An isoleucine on a loop, flanked by a threonine and a glycine, marked the binding site on this target, a GMP phosphodiesterase delta subunit domain-containing protein from Naegleria.

Target sequence: MSSQDVLKIEKMKMASKSKILWESDWSNHTFSEINKGEIAIKIPKEILQCKQVQREIVFSCVQPLKNLSLVQLVKLNGQDIERWDFDFGFVIPNSVNSWESVIEAAKEGTIGPEILSGNVTIDTAFYDGDKLVASNRVRVYYV

Starting minibinder, 74 residues: NRLERYMRRHFGEDAGDVLISLAYMLASGEIKTDEEIEREIKKYPKEKGIPFSPRMFLIQLAMVKMLRQELQRQ

That isoleucine, target I111, lay against H10 of binder helix 1 and I59 of binder helix 4. Helix 4 also covered the target's strand residues L76, Q79 and I81. All structures and binding changes here were computed by a predictive model, not measured.

With L3→F/Y6→F/I59→H, the binder was predicted to hold the target far more loosely than the start. No reliable complex emerged. Binder Y6 had hydrogen-bonded to the target's G112 backbone, and I59 had rested on target I81 and I111. Polar histidine may suit those isoleucines poorly, though its effect was not isolated.

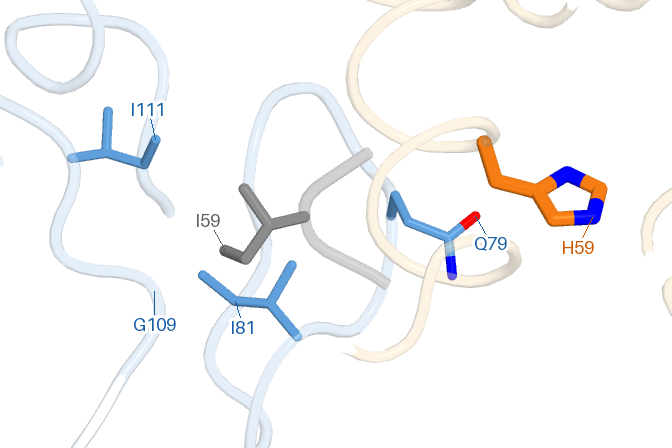
I59→H overlaid on the earlier pose, with the old side chain gray, the new one orange, and target residues including I81 and I111 blue. The close-ups each come from a single predicted structure, whose polar contacts are dashed; only those that persist from model to model count as bonds in the text.

I'd call V18→F a heavy loser for predicted binding. This helix 2 valine had no lasting target contact, so contacts don't explain why the variant could not be placed reliably. The larger ring may have disturbed the binder's own packing.

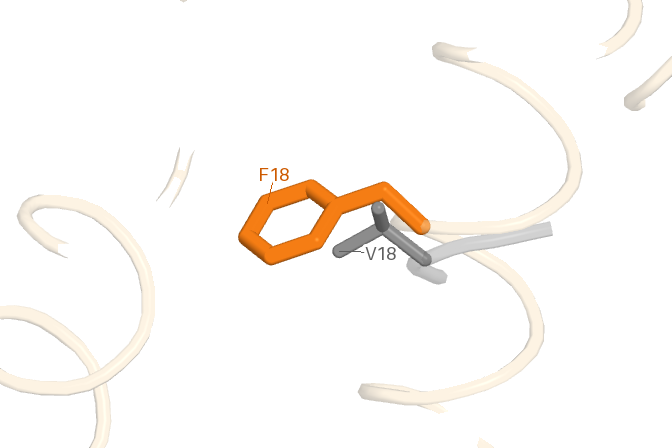
V18→F overlaid on the earlier pose, with no target residue nearby.

Against the target, the R5→E/H10→L/L58→F variant performed worse in the model than the start. Binder F58 kept leucine's contact with target I81, but L10, whose side chain cannot hydrogen-bond, lost histidine's bond to the target's T110 backbone. Binder R55 and K65 also lost hydrogen bonds.

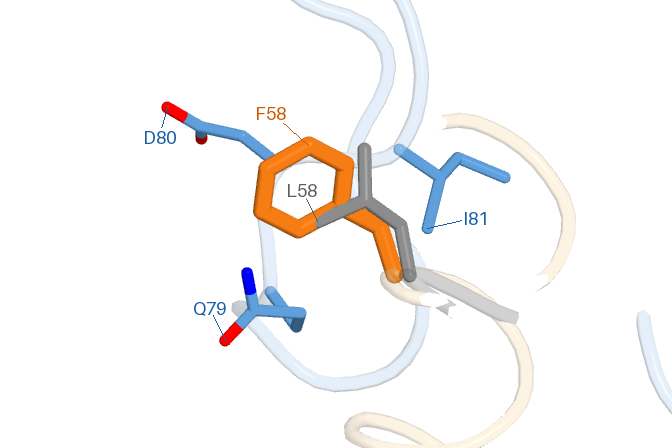
L58→F beside target Q79, D80 and I81.

As for L3→V/Y6→L/H10→N, modelled binding was looser. Binder L6 still lay against target E114 and I115 but lacked the bond to G112. Binder N10 picked up that backbone bond and R9 gained a salt bridge to target E114, perhaps in partial compensation.

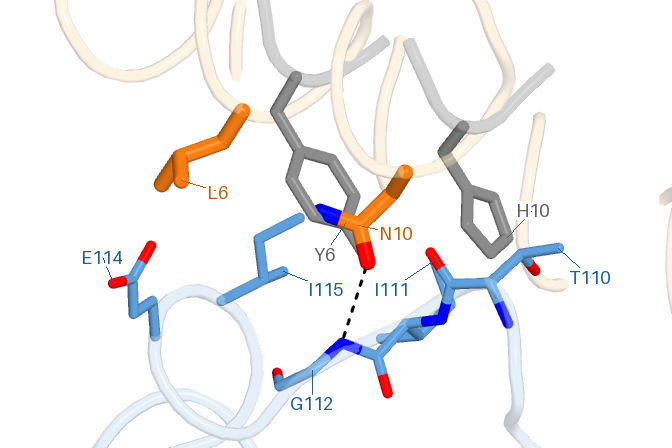
Y6→L/H10→N near target G112, E114 and I115.

Y6→F/H10→I/Q69→E was a loser by a wide predicted margin. No dependable pose formed. The original residues had hydrogen-bonded to target G112, T110 and N77, respectively, and neither phenylalanine nor isoleucine has a polar side-chain group to take over.

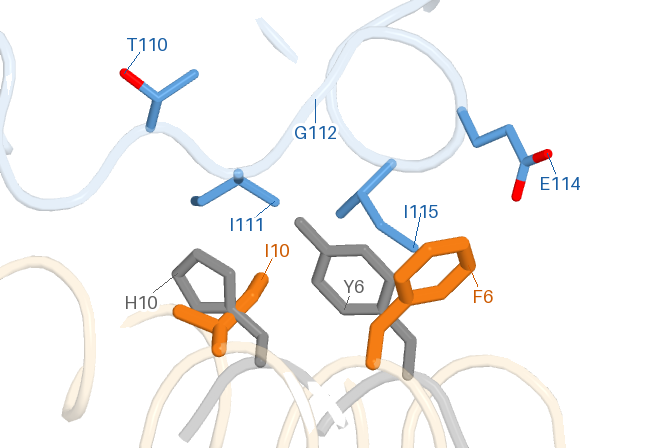
Y6→F/H10→I near target T110, I111 and G112.

The A27→H/M56→L/M63→F variant was predicted to perform far worse than the start. Its placement was uncertain. Binder A27 had made no steady contact, while M56 had touched target G109 and M63 target I115. Branched or rigid side chains may have fitted less easily than flexible methionine.

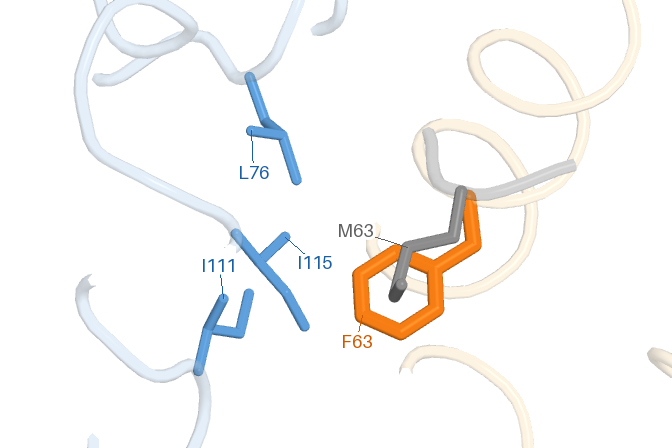
M63→F near target L76, I111 and I115.

With Y6→F alone, computed binding was far looser. The ring still packed against target I115 and now met I111, but the hydrogen bond to the G112 backbone vanished. Since only a hydroxyl was removed, that bond probably helped anchor helix 1, and its loss could account for the earlier variants containing this edit.

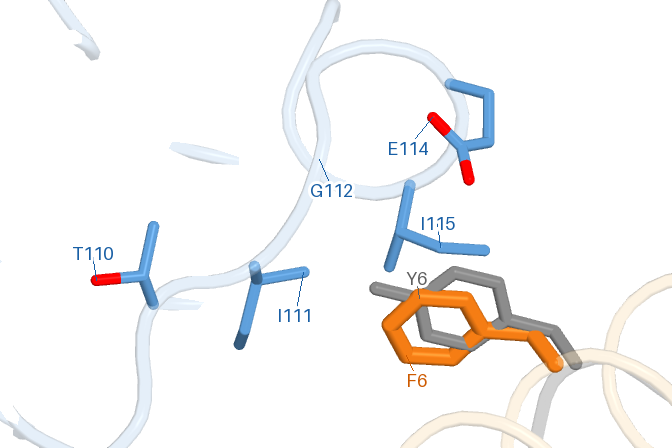
Y6→F beside target I111, G112 and I115.

I'd call R55→Q neutral for predicted binding, and it was not kept. On helix 4, glutamine preserved the bond to the target's I81 backbone and the packing against A106, while giving up the E82 salt bridge and the E108 backbone bond. Positive charge thus seemed dispensable here.

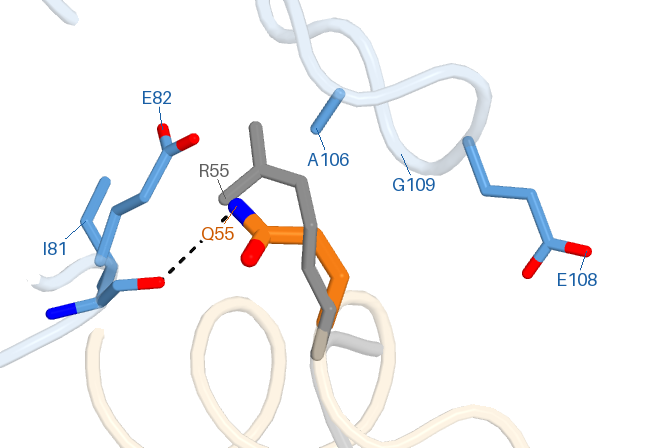
R55→Q among target I81, E82, A106 and E108.

Against the target, the I59→K/A62→S/M63→S variant fared far worse in the prediction. It found no convincing pose. These helix 4 positions had covered target L76, I81, I111 and I115, a greasy surface that would offer charged or polar groups little in return for shedding water.

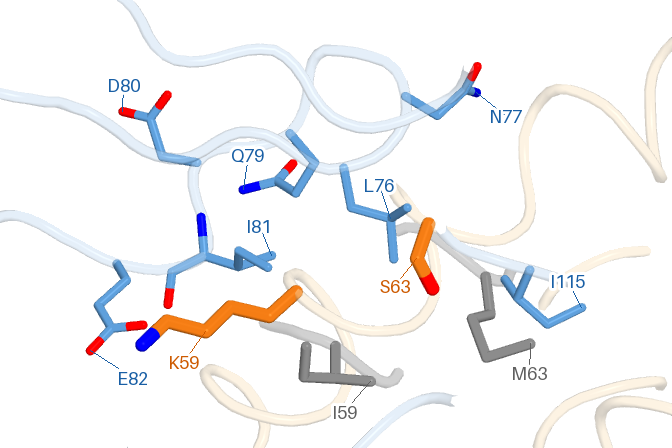
I59→K/M63→S overlaid on the earlier pose, near target L76, I81 and I115.

Given R9→E/M56→F/L61→Q, the binder was expected to bind far more loosely. The model could not settle on a complex. Binder M56 and L61 had rested on target G109 and Q79, and R9 had grazed target E114, which a glutamate might repel.

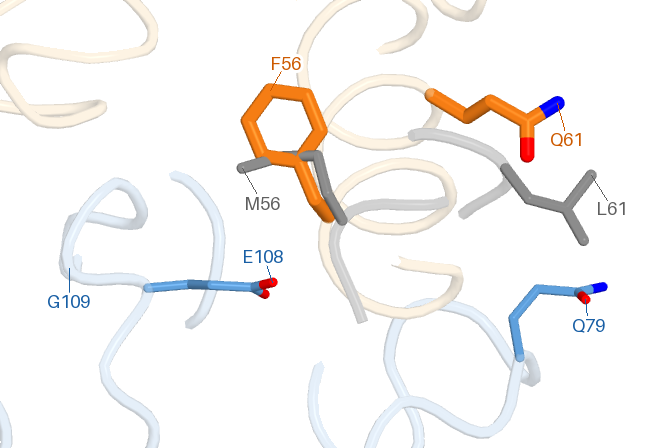
M56→F/L61→Q near target Q79, E108 and G109.

I'd count R55→D/L58→M/M63→W a major loser for modelled binding. No trustworthy pose remained. Aspartate would put negative charge near target E82 and E108, and tryptophan might crowd target I115, but neither edit was tested alone.

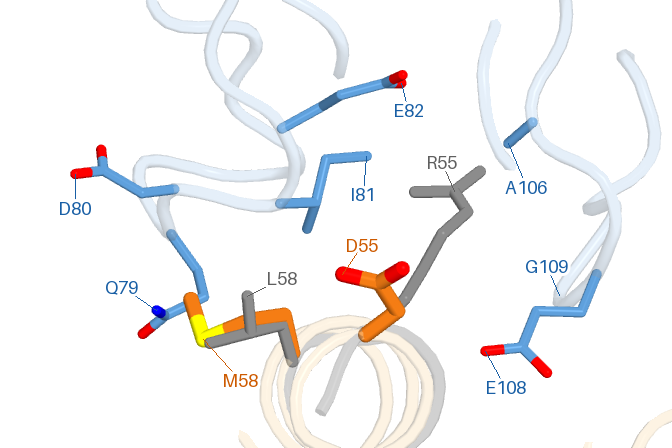
R55→D/L58→M overlaid on the earlier pose, near target I81, E82 and E108.

The H10→Y variant performed better than the start in the model and became the best design so far. Tyrosine kept the bond to the target's T110 backbone, added one to the G109 backbone, and packed along G109, T110 and I111. Its longer reach and polar tip probably suited a loop where glycine leaves the main chain accessible. Binder M63 meanwhile shifted from target I115 to I111.

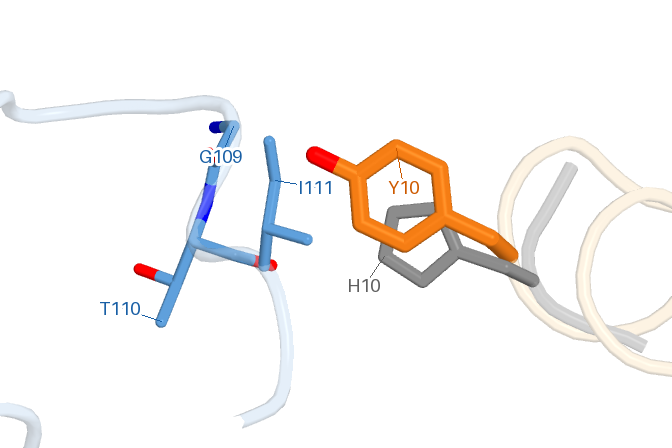
H10→Y beside target G109, T110 and I111.

On this Y10 binder, P45→L/M56→R/L58→R loosened predicted binding. Position 45, on helix 3, made no steady contact, and R56 only brushed target E108. Binder R58 reached target D80 while retaining I81, but Y10 traded its T110 bond for one to E108 and lost packing on the loop, a possible cause.

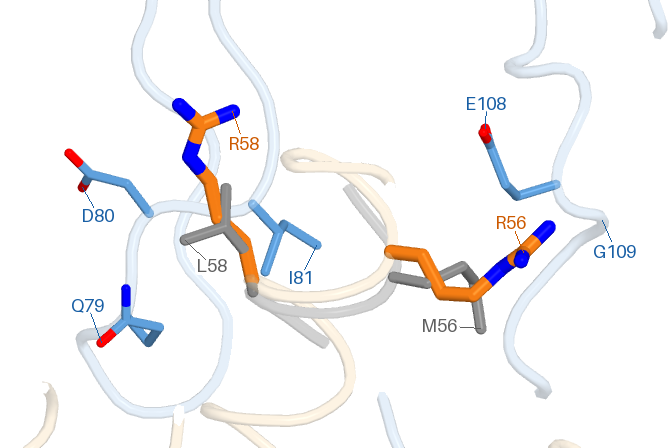
M56→R/L58→R near target D80, I81 and E108.

M56→R/L58→R/M63→F was a severe loser for computed binding. It shared both arginines with the previous variant, yet had no credible pose. That cast suspicion on binder F63, which replaced a methionine lying against target I111, and fitted the earlier results with aromatic rings there.

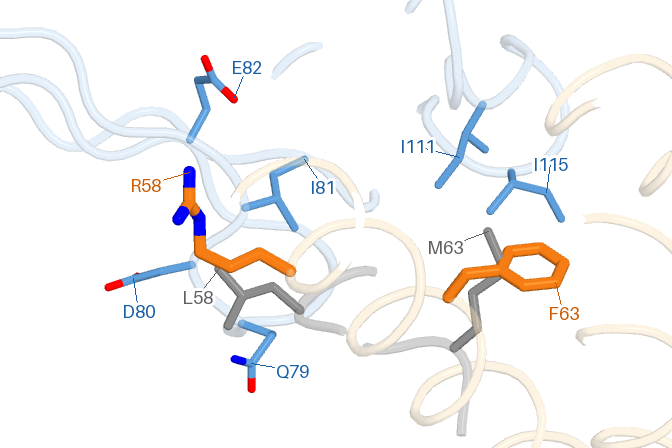
L58→R/M63→F near target D80, I81, I111 and I115.

Against the target, the L3→M/Y10→E/R55→K variant was predicted to trail the best design so far. Binder position 3 still only skimmed target I115. Binder E10 touched target I111 without tyrosine's backbone bonds, and K55 retained only the salt bridge to target E82. Charge pairing apparently could not make up for the lost backbone contacts.

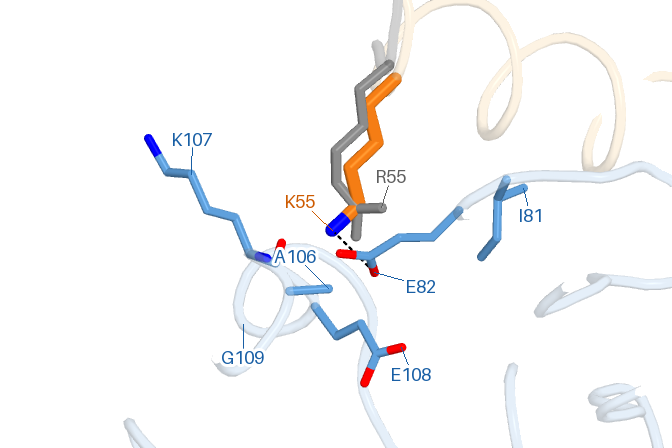
R55→K among target I81, E82, A106 and E108.

With Y10→Q/I59→T/M63→A, modelled binding was far looser. The binder's position became unreliable. All the replaced side chains had packed against target I111, so shrinking them together probably left that hydrophobic residue poorly covered.

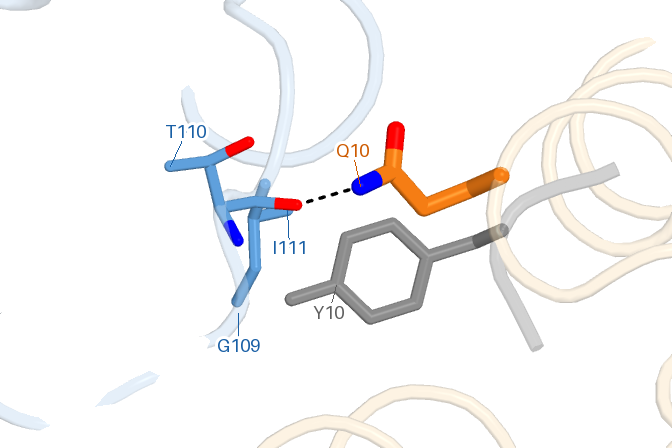
Y10→Q beside target G109, T110 and I111.

I'd call S53→R/L58→R/K65→T a winner for predicted binding, and it was kept. Binder T65 hydrogen-bonded to target N77, which lysine had only grazed, and position 58 moved from target I81 to D80. Loop residue R53 lost serine's bond to target E108, and binder Y10 lost its bond to T110. The arginines may have complemented this acidic surface, but L58→R had also appeared in losing variants, and no single edit could be credited.

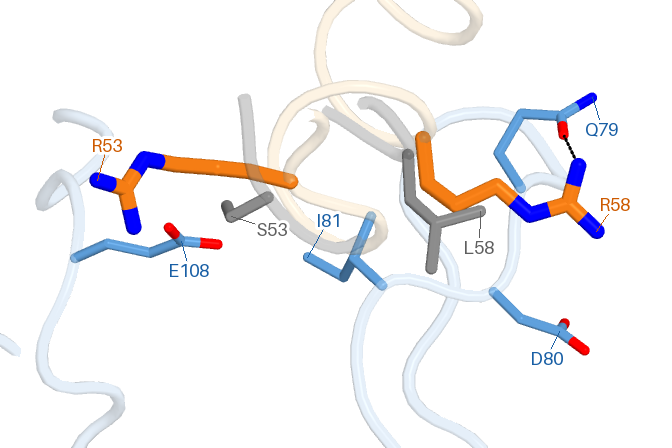
S53→R/L58→R near target D80, I81 and E108.

The best design overall carried H10→Y/S53→R/L58→R/K65→T. It had a confidently modelled interface and was predicted to bind far better than the start.

Final sequence: NRLERYMRRYFGEDAGDVLISLAYMLASGEIKTDEEIEREIKKYPKEKGIPFRPRMFRIQLAMVTMLRQELQRQ

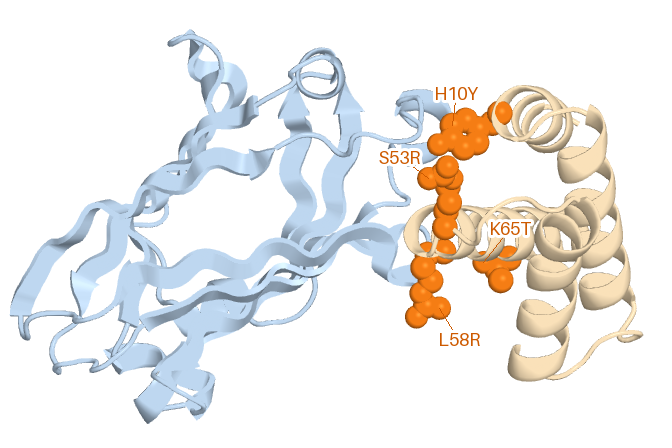
The final complex, with the target pale blue, the binder pale orange and the side chains changed from the start as orange spheres.

The predictions favored a binder that hydrogen-bonded to the target's loop backbone while covering the hydrophobic residues beside it. On helix 1, that meant tyrosines at positions 6 and 10, reaching target G112 and G109. On helix 4, it meant nonpolar I59, A62, M63 and M66 over target L76, I81, I111 and I115. Binder position 55 accepted arginine or glutamine, both able to bond to the target's I81 backbone, while polar T65 and Q69 engaged target N77. Arginines at binder positions 53 and 58 were favored only as a set with T65.

The clearest things to avoid were removing the hydroxyl from binder Y6 and placing phenylalanine at position 18. With less certainty, since the edits came in groups, the predictions also disfavored polar residues at 59, aromatic or very small ones at 63, aspartate at 55, and aliphatic or smaller polar replacements for the ring at 10.